# Mutating a helical minibinder against a DUF3617 protein

The target, a DUF3617 domain-containing protein from Pseudomonadota: MPRFIPITLALFATSFSAFAQNPIDTQPGMWEYRTETKMTGMPMAIPPQIFQRCITPQDVAQNKQLINGGQANNPCTISNFKAGSGKLSFDFACKNPQGMMKGSTSGNASPTSLDLETRVQMVPPQQGMSDMTQKMKAKRIGDC

The 70-residue starting binder: SELLRLFRQLFFFVRQVRRERRERGEEDEEEDERLAIFLQMQAQANAAILGFSKDEVERAARPFYRYFFD

Here is the predicted structure of the unmutated complex.
Amino acid sequence: MPRFIPITLALFATSFSAFAQNPIDTQPGMWEYRTETKMTGMPMAIPPQIFQRCITPQDVAQNKQLINGGQANNPCTISNFKAGSGKLSFDFACKNPQGMMKGSTSGNASPTSLDLETRVQMVPPQQGMSDMTQKMKAKRIGDC
Amino acid sequence: SELLRLFRQLFFFVRQVRRERRERGEEDEEEDERLAIFLQMQAQANAAILGFSKDEVERAARPFYRYFFD
């Protein structure tokens, strides 16, 4: 029975698997977000949007930073969520009176950073505008 | 709130573009409608990506609703 010690360490690794229930593994704290948006049919450059958000341990436990995980009050439906090895991707669809907005997000995620690209399509197109691309970079900058 | 700051940045950008065009006599109702659609698309994309609730988005967008709905 000389292998019980490795099995005991594997049980701690099994407890370590509890972190897989938070697939983004976000570290709570003050986060700064920078978004850059490009839209087909927009004649001028859109300035970057920069804002900060305090992400609490409760927010992380409820996946409220980035993915609302089927929360009833989310205005959009999330599907095809995949995360692992520092990457994530998902699709989304949002309904409004004029039609539907759908898109996808993909990129890199770590406990302290996000580097994401989102493509959005308006269905049907509105006033010749149908496509938007957003790049979002975020980083944990400290405690709240 | 952080969402209100985001809407304010976008709204002031849109208003500045419209004001500059009006001052040059280049005002265009169709362009104004395209700018309103842009704000709506950006707000919905941010809600999806950042996980804001419908109530949070509506509350933060309320000061700008006259721009879109009246």

The site combines strands bearing nonpolar side chains, such as target Phe51, Met101 and Val120, with loops rich in methionine, proline and polar residues. All structures and binding outcomes here come from computation, and none has been measured.

Each variant mutates the working design, meaning the best binder so far, and is compared with it. At first this is the starting binder, which has no reliable modelled position on the target.

## Leu10→Ile + Glu31→Leu + Arg34→Ile

What comes of reshaping a leucine in helix 1 and making two charged residues in helix 2 nonpolar?

Prediction: The variant ranks lower. Neither design docks convincingly, so contacts cannot explain the difference.

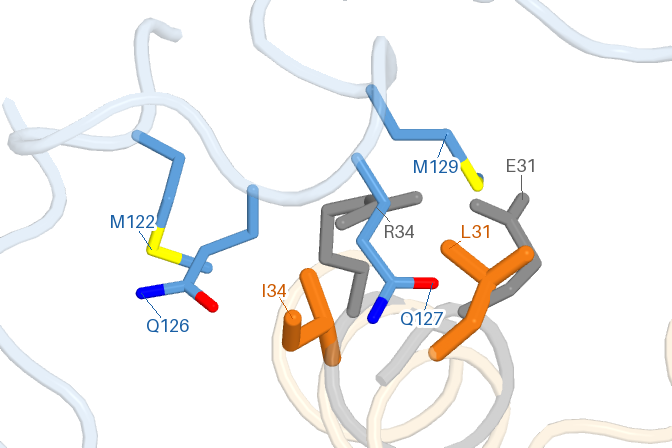
Arg34→Ile and Glu31→Leu near target Gln127 and Met129, with the old binder overlaid on the new pose, old side chains gray, new ones orange and target residues blue. Throughout, dashed lines are the polar contacts of just the one model drawn; the text goes by what most predictions agree on, which may be fewer bonds.

## Leu10→Glu + Arg22→Lys + Lys54→Ser

How does the binder take an added acid and a conservative swap in helix 1, plus a shorter side chain in helix 3?

Prediction: Modelled binding is essentially unchanged. Its placement stays uncertain, and the starting binder is kept.

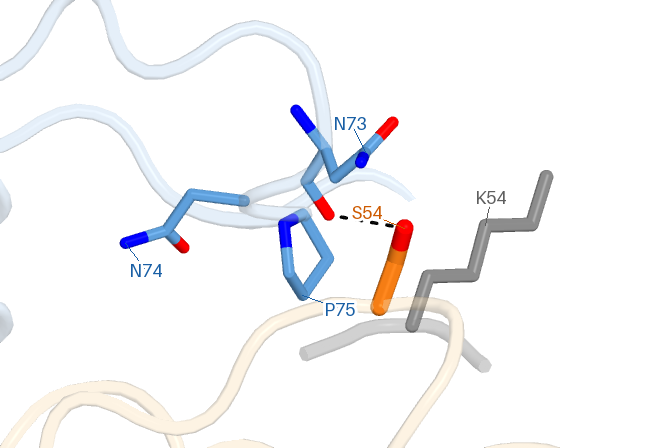
Lys54→Ser with target Asn73, Asn74 and Pro75.

## Leu6→Phe + Leu50→Arg + Ser53→Asn

What about a ring in helix 1, a positive charge ending helix 2 and an amide in the following loop?

Prediction: This is expected to be a weaker binder. No dependable pose emerges to show why.

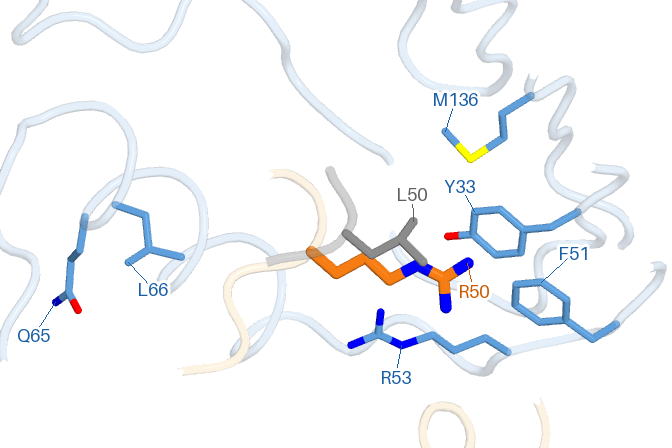
Leu50→Arg with target Tyr33, Phe51, Arg53 and Leu66.

## Glu2→Arg + Met41→Phe + Ala48→Thr

What follows from reversing a charge in helix 1 and adding bulk to helix 2?

Prediction: The combination is computed to be unfavorable. Phenylalanine is stiffer than methionine and threonine suits helices less than alanine, but without a settled pose the cause is unknown.

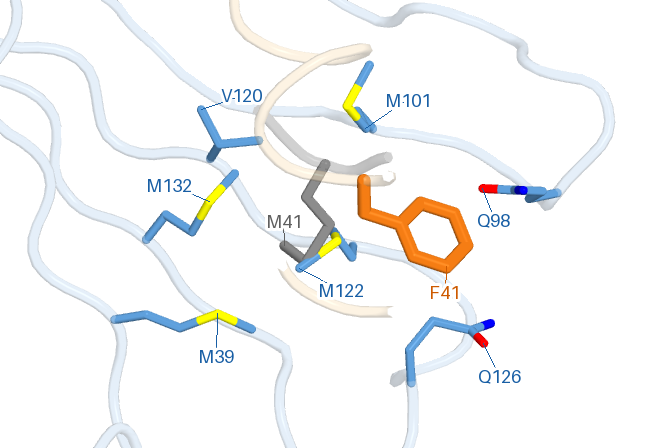
Met41→Phe with target Met101, Val120, Met122 and Met132.

## Arg5→Phe + Glu31→Ala + Phe38→Val

Does it matter if two charges go, while helix 1 gains a ring and helix 2 loses one?

Prediction: The variant ranks about level. It still has no clear docking position and is set aside.

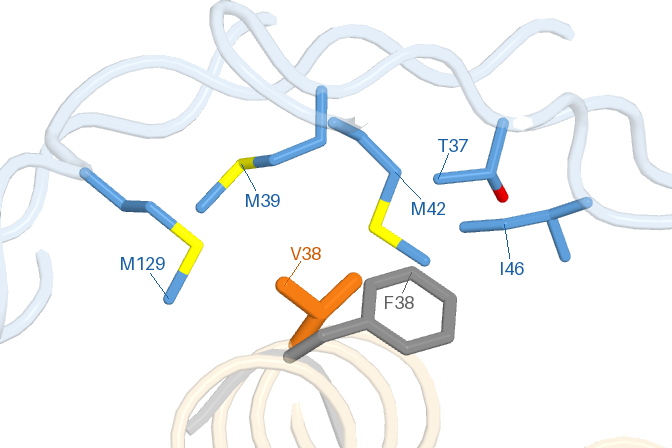
Phe38→Val with target Met39, Met42 and Ile46.

## Ile37→Ala + Gln40→Arg

How does helix 2 fare with less nonpolar surface and an extra positive charge?

Prediction: Computed binding is reduced. Both new residues are good helix formers, but the complex remains too uncertain to interpret.

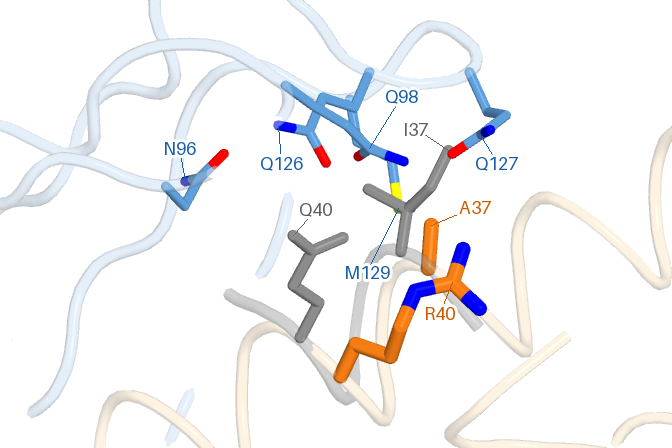
Ile37→Ala and Gln40→Arg with target Asn96, Gln98, Gln126 and Gln127.

## Leu6→Phe + Arg21→Gln + Gln42→Arg

What if phenylalanine at position 6 accompanies a shift of positive charge from helix 1 to helix 2?

Prediction: The variant ranks lower, again without a credible pose. Both Phe6 variants fall behind, though neither isolates that mutation.

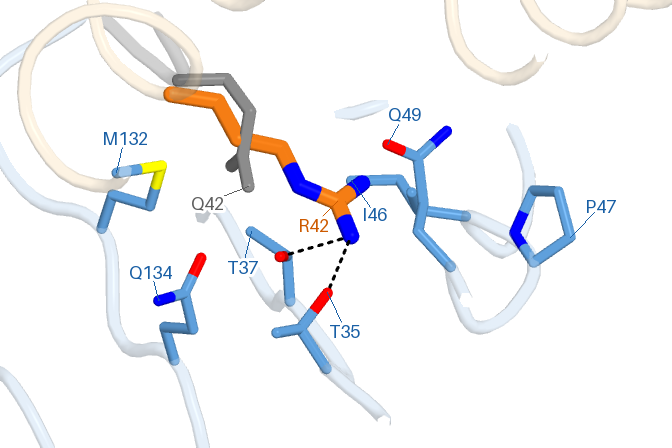
Gln42→Arg with target Thr37, Gln49 and Gln134.

## Glu33→Tyr + Leu35→Ala + Ile49→Ser

What happens when helix 2 trades an acid for an aromatic and loses two large nonpolar side chains?

Prediction: A weaker binder is expected. Trimming those side chains could cost packing, but there are no trustworthy contacts to check.

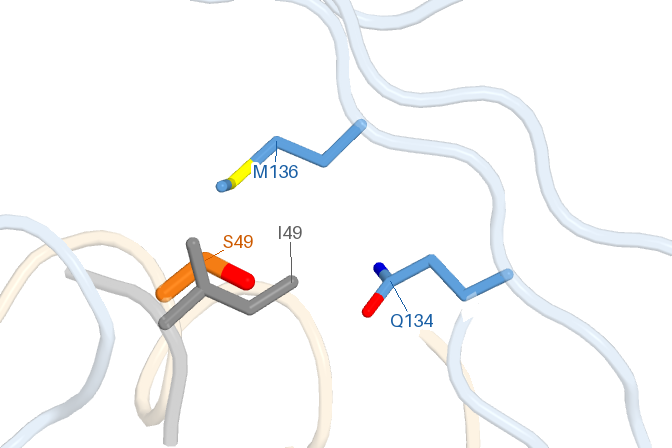
Ile49→Ser near target Gln134 and Met136, with the old binder overlaid on the new pose.

## Leu6→Val + Phe38→Trp

How does a smaller side chain in helix 1 pair with a larger ring in helix 2?

Prediction: The pair is computed to be unfavorable. Docking remains unresolved, leaving the drop unexplained.

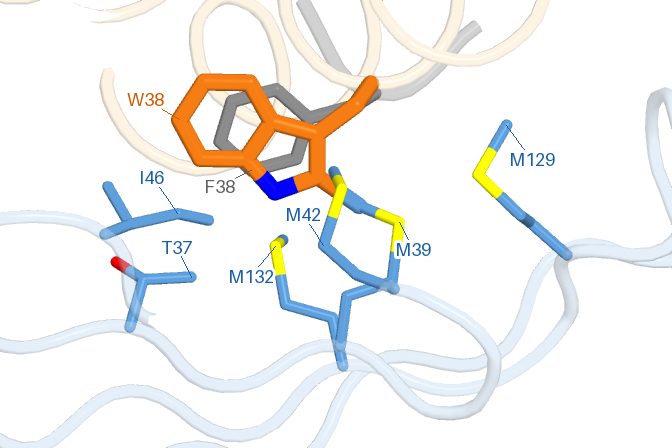
Phe38→Trp with target Met39, Met42, Ile46 and Met132.

## Arg5→Phe + Leu10→Glu

What do these two previously tried helix 1 mutations do together?

Prediction: Modelled binding hardly changes, as in the earlier variants containing either. The starting binder, still without a firm pose, remains the working design.

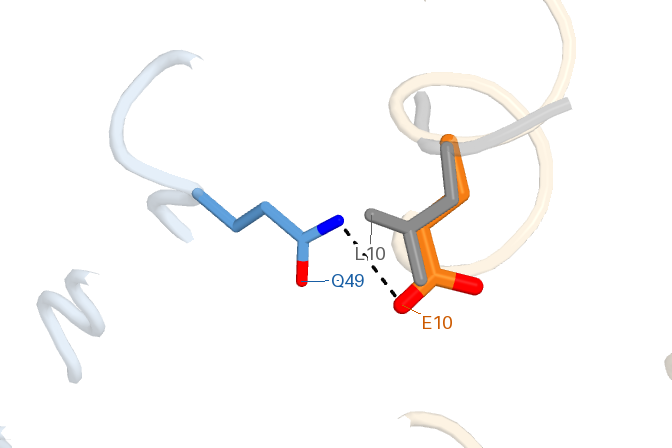
Leu10→Glu with target Gln49.

## Phe7→Leu + Gln44→Leu + Leu50→Phe

What results from removing a ring from helix 1 and giving helix 2 a leucine and a ring?

Prediction: The variant ranks far higher and becomes the working design. A well-defined pose appears. Leu44, replacing a polar amide, rests against target Pro75, Cys94 and Met101. Phe50 nestles against target Tyr33, Phe51 and Leu66, while Leu7 only grazes target Gln49.

Covering two nonpolar patches plausibly anchors helix 2, although the three mutations cannot be credited separately.

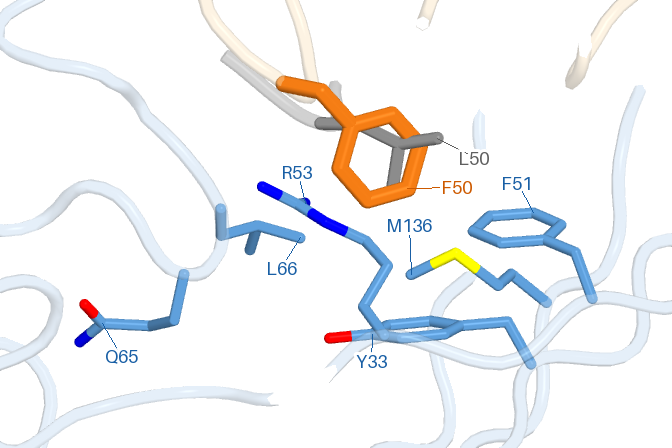
Leu50→Phe with target Tyr33, Phe51 and Leu66.

## Leu6→Glu + Ile49→Trp

How does the design respond to an acid in helix 1 and a bulky ring in helix 2?

Prediction: The modelled interface deteriorates sharply, and the defined pose is lost. Leu6 had leaned on target Phe51, its backbone hydrogen-bonding to target Gln49. Ile49 had met target Leu66 and Thr118 and shared a backbone hydrogen bond with target Ile67.

Glutamate may be a poor neighbor for the Phe51 ring, and tryptophan may crowd that backbone pairing. Either could account for the loss.

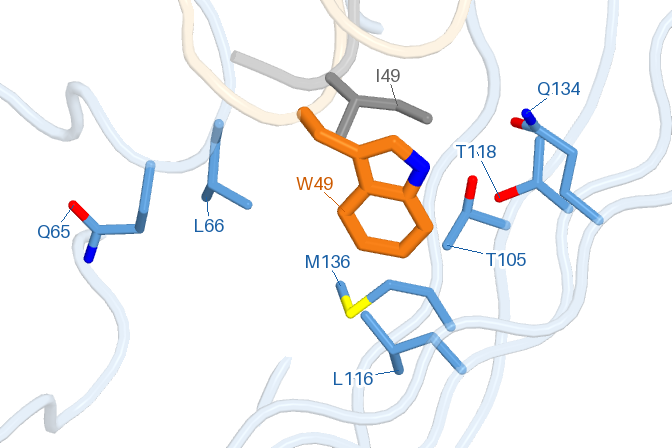
Ile49→Trp with target Leu66, Thr105 and Thr118.

## Glu33→Arg + Lys54→Ser

What does a charge reversal in helix 2 do alongside serine in helix 3?

Prediction: Computed binding is about the same, so neither mutation is adopted here. Arg33 still touches target Gln127 but lacks the hydrogen bond Glu33 made to it. Ser54 keeps Lys54's backbone pairing with target Asn73 and adds a side-chain hydrogen bond to that residue's backbone.

Binder Phe13, Val17 and Glu31 lose contacts with target Met42 or Pro43. The gains and losses may cancel.

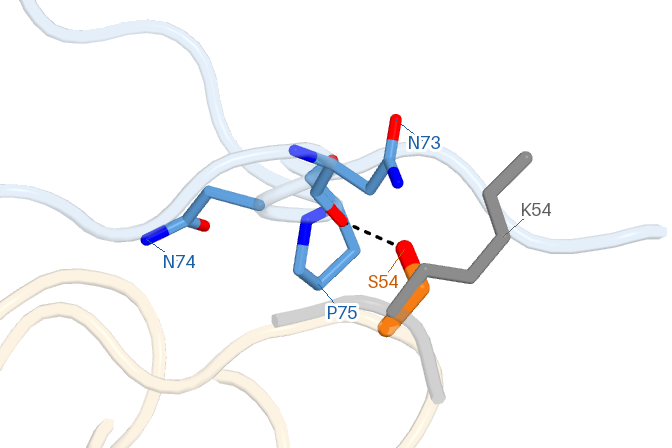
Lys54→Ser beside target Asn73, Asn74 and Pro75.

## Leu6→Ile + Gln40→Val + Lys54→Ser

What if Ser54 comes instead with branched nonpolar residues in helices 1 and 2?

Prediction: This is expected to be a stronger binder, and all three mutations carry forward. Ile6 preserves leucine's contacts with target Phe51 and Gln49. Gln40 only brushed target Asn96 and Gln98, and Val40 has no lasting target partner. Ser54 again adds its bond to target Asn73.

Elsewhere, binder Phe50 reaches target Arg53 and binder Phe68 meets target Asn96, while helix 1 loses contacts with target Met42, Pro43 and Ala45. The serine may contribute, but earlier variants containing it showed no net gain.

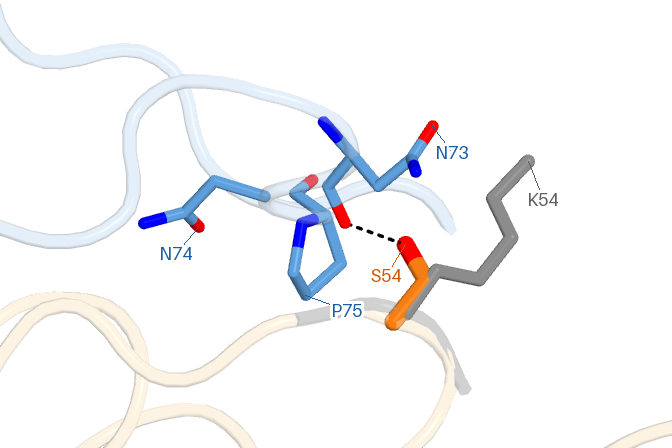
Lys54→Ser and the target loop residues Asn73, Asn74 and Pro75.

## Ile37→Thr + Ala45→Ile

What is the effect of making one helix 2 position more polar and another larger?

Prediction: The modelled interface improves, giving a new working design. Ala45 only skimmed target Met101, Val120, Met132 and Gln134, whereas Ile45 sits firmly against Met101 and Val120, probably filling space alanine left open. Thr37 keeps isoleucine's contact with target Gln126 and exchanges target Gln127 for Met129. A small polar residue may suit this glutamine-bearing loop.

Binder Phe13 and Val17 regain their lost loop contacts, though binder Glu33 releases target Gln127 and binder Met41 leaves target Met39. Neither mutation is tested alone.

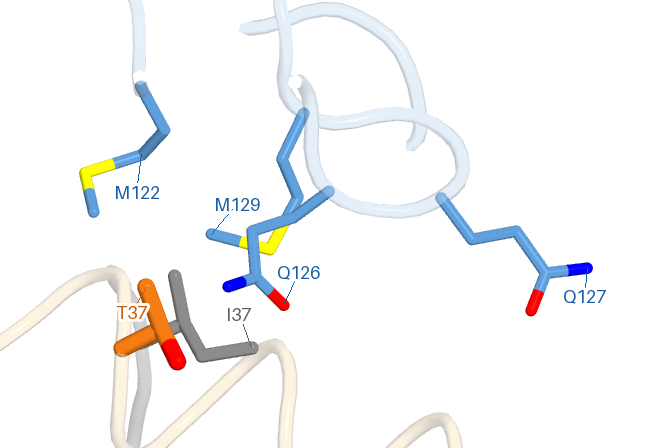
Ile37→Thr with target Gln126, Gln127 and Met129.

## Glu2→His + Gln9→Phe + Glu33→Phe

What happens when rings replace three polar side chains across helices 1 and 2?

Prediction: The variant ranks far lower and is dropped. Glu2 had formed a salt bridge with target Arg53, but His2 lies against target Gln71. Gln9 had touched target Gln49 and hydrogen-bonded to the backbone of target Ile50, while Phe9 finds no stable partner. Phe33 meets target Gln127, where Glu33 had only grazed Gln126.

The pose shifts, and binder Arg5, Ile6 and Leu10 lose their hold on target Gln52, Phe51 and Gln49. New contacts, including a hydrogen bond from binder Gln42 to target Gln49, do not compensate. The lost polar bonds probably kept helix 1 aligned with this strand.

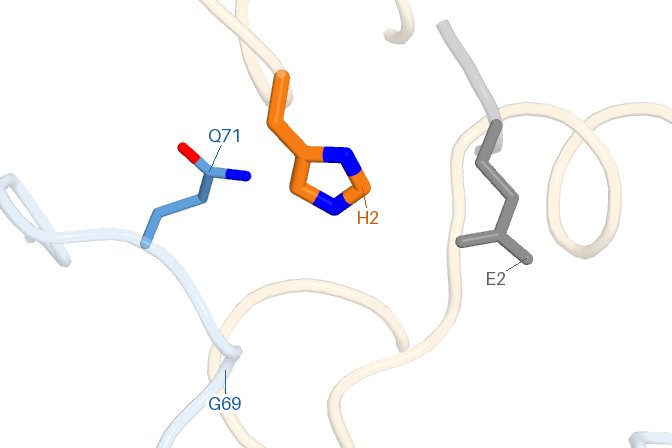
Glu2→His near target Gly69 and Gln71, with the old binder overlaid on the new pose.

## The final design and what this target wants

The best design overall comes from the Ile37→Thr + Ala45→Ile variant: SELLRILRQLFFFVRQVRRERRERGEEDEEEDERLATFLVMQALINAAIFGFSSDEVERAARPFYRYFFD

It ranks far above the start and has a confidently modelled interface. Its mutations are Leu6→Ile + Phe7→Leu + Ile37→Thr + Gln40→Val + Gln44→Leu + Ala45→Ile + Leu50→Phe + Lys54→Ser.

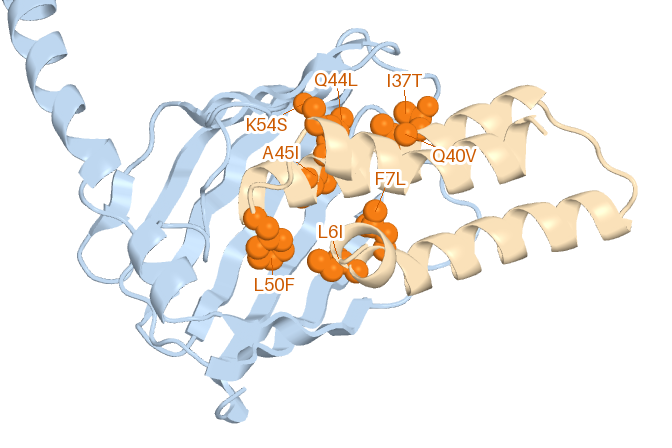
The final complex, with the target pale blue, the binder pale orange and side chains that differ from the start as orange spheres.

The predictions favor a nonpolar face on helix 2: leucine at 44 against target Pro75, Cys94 and Met101, isoleucine at 45 against target Met101 and Val120, and phenylalanine at 50 against target Tyr33 and Phe51. Binder Phe38, Met41 and, from helix 1, Phe13 cover the target's many methionines.

Around this core, they favor leucine or isoleucine at 6, an acid at 2 for target Arg53, and side chains at 5 and 9 that can hydrogen-bond to the target strand's backbone. Binder Ile49 and Ser54 make backbone pairings with target Ile67 and Asn73.

The combinations to avoid put an acid at 6 with a bulky ring at 49, or rings at 2, 9 and 33. Because every variant changes several residues, these preferences for individual positions remain inferences.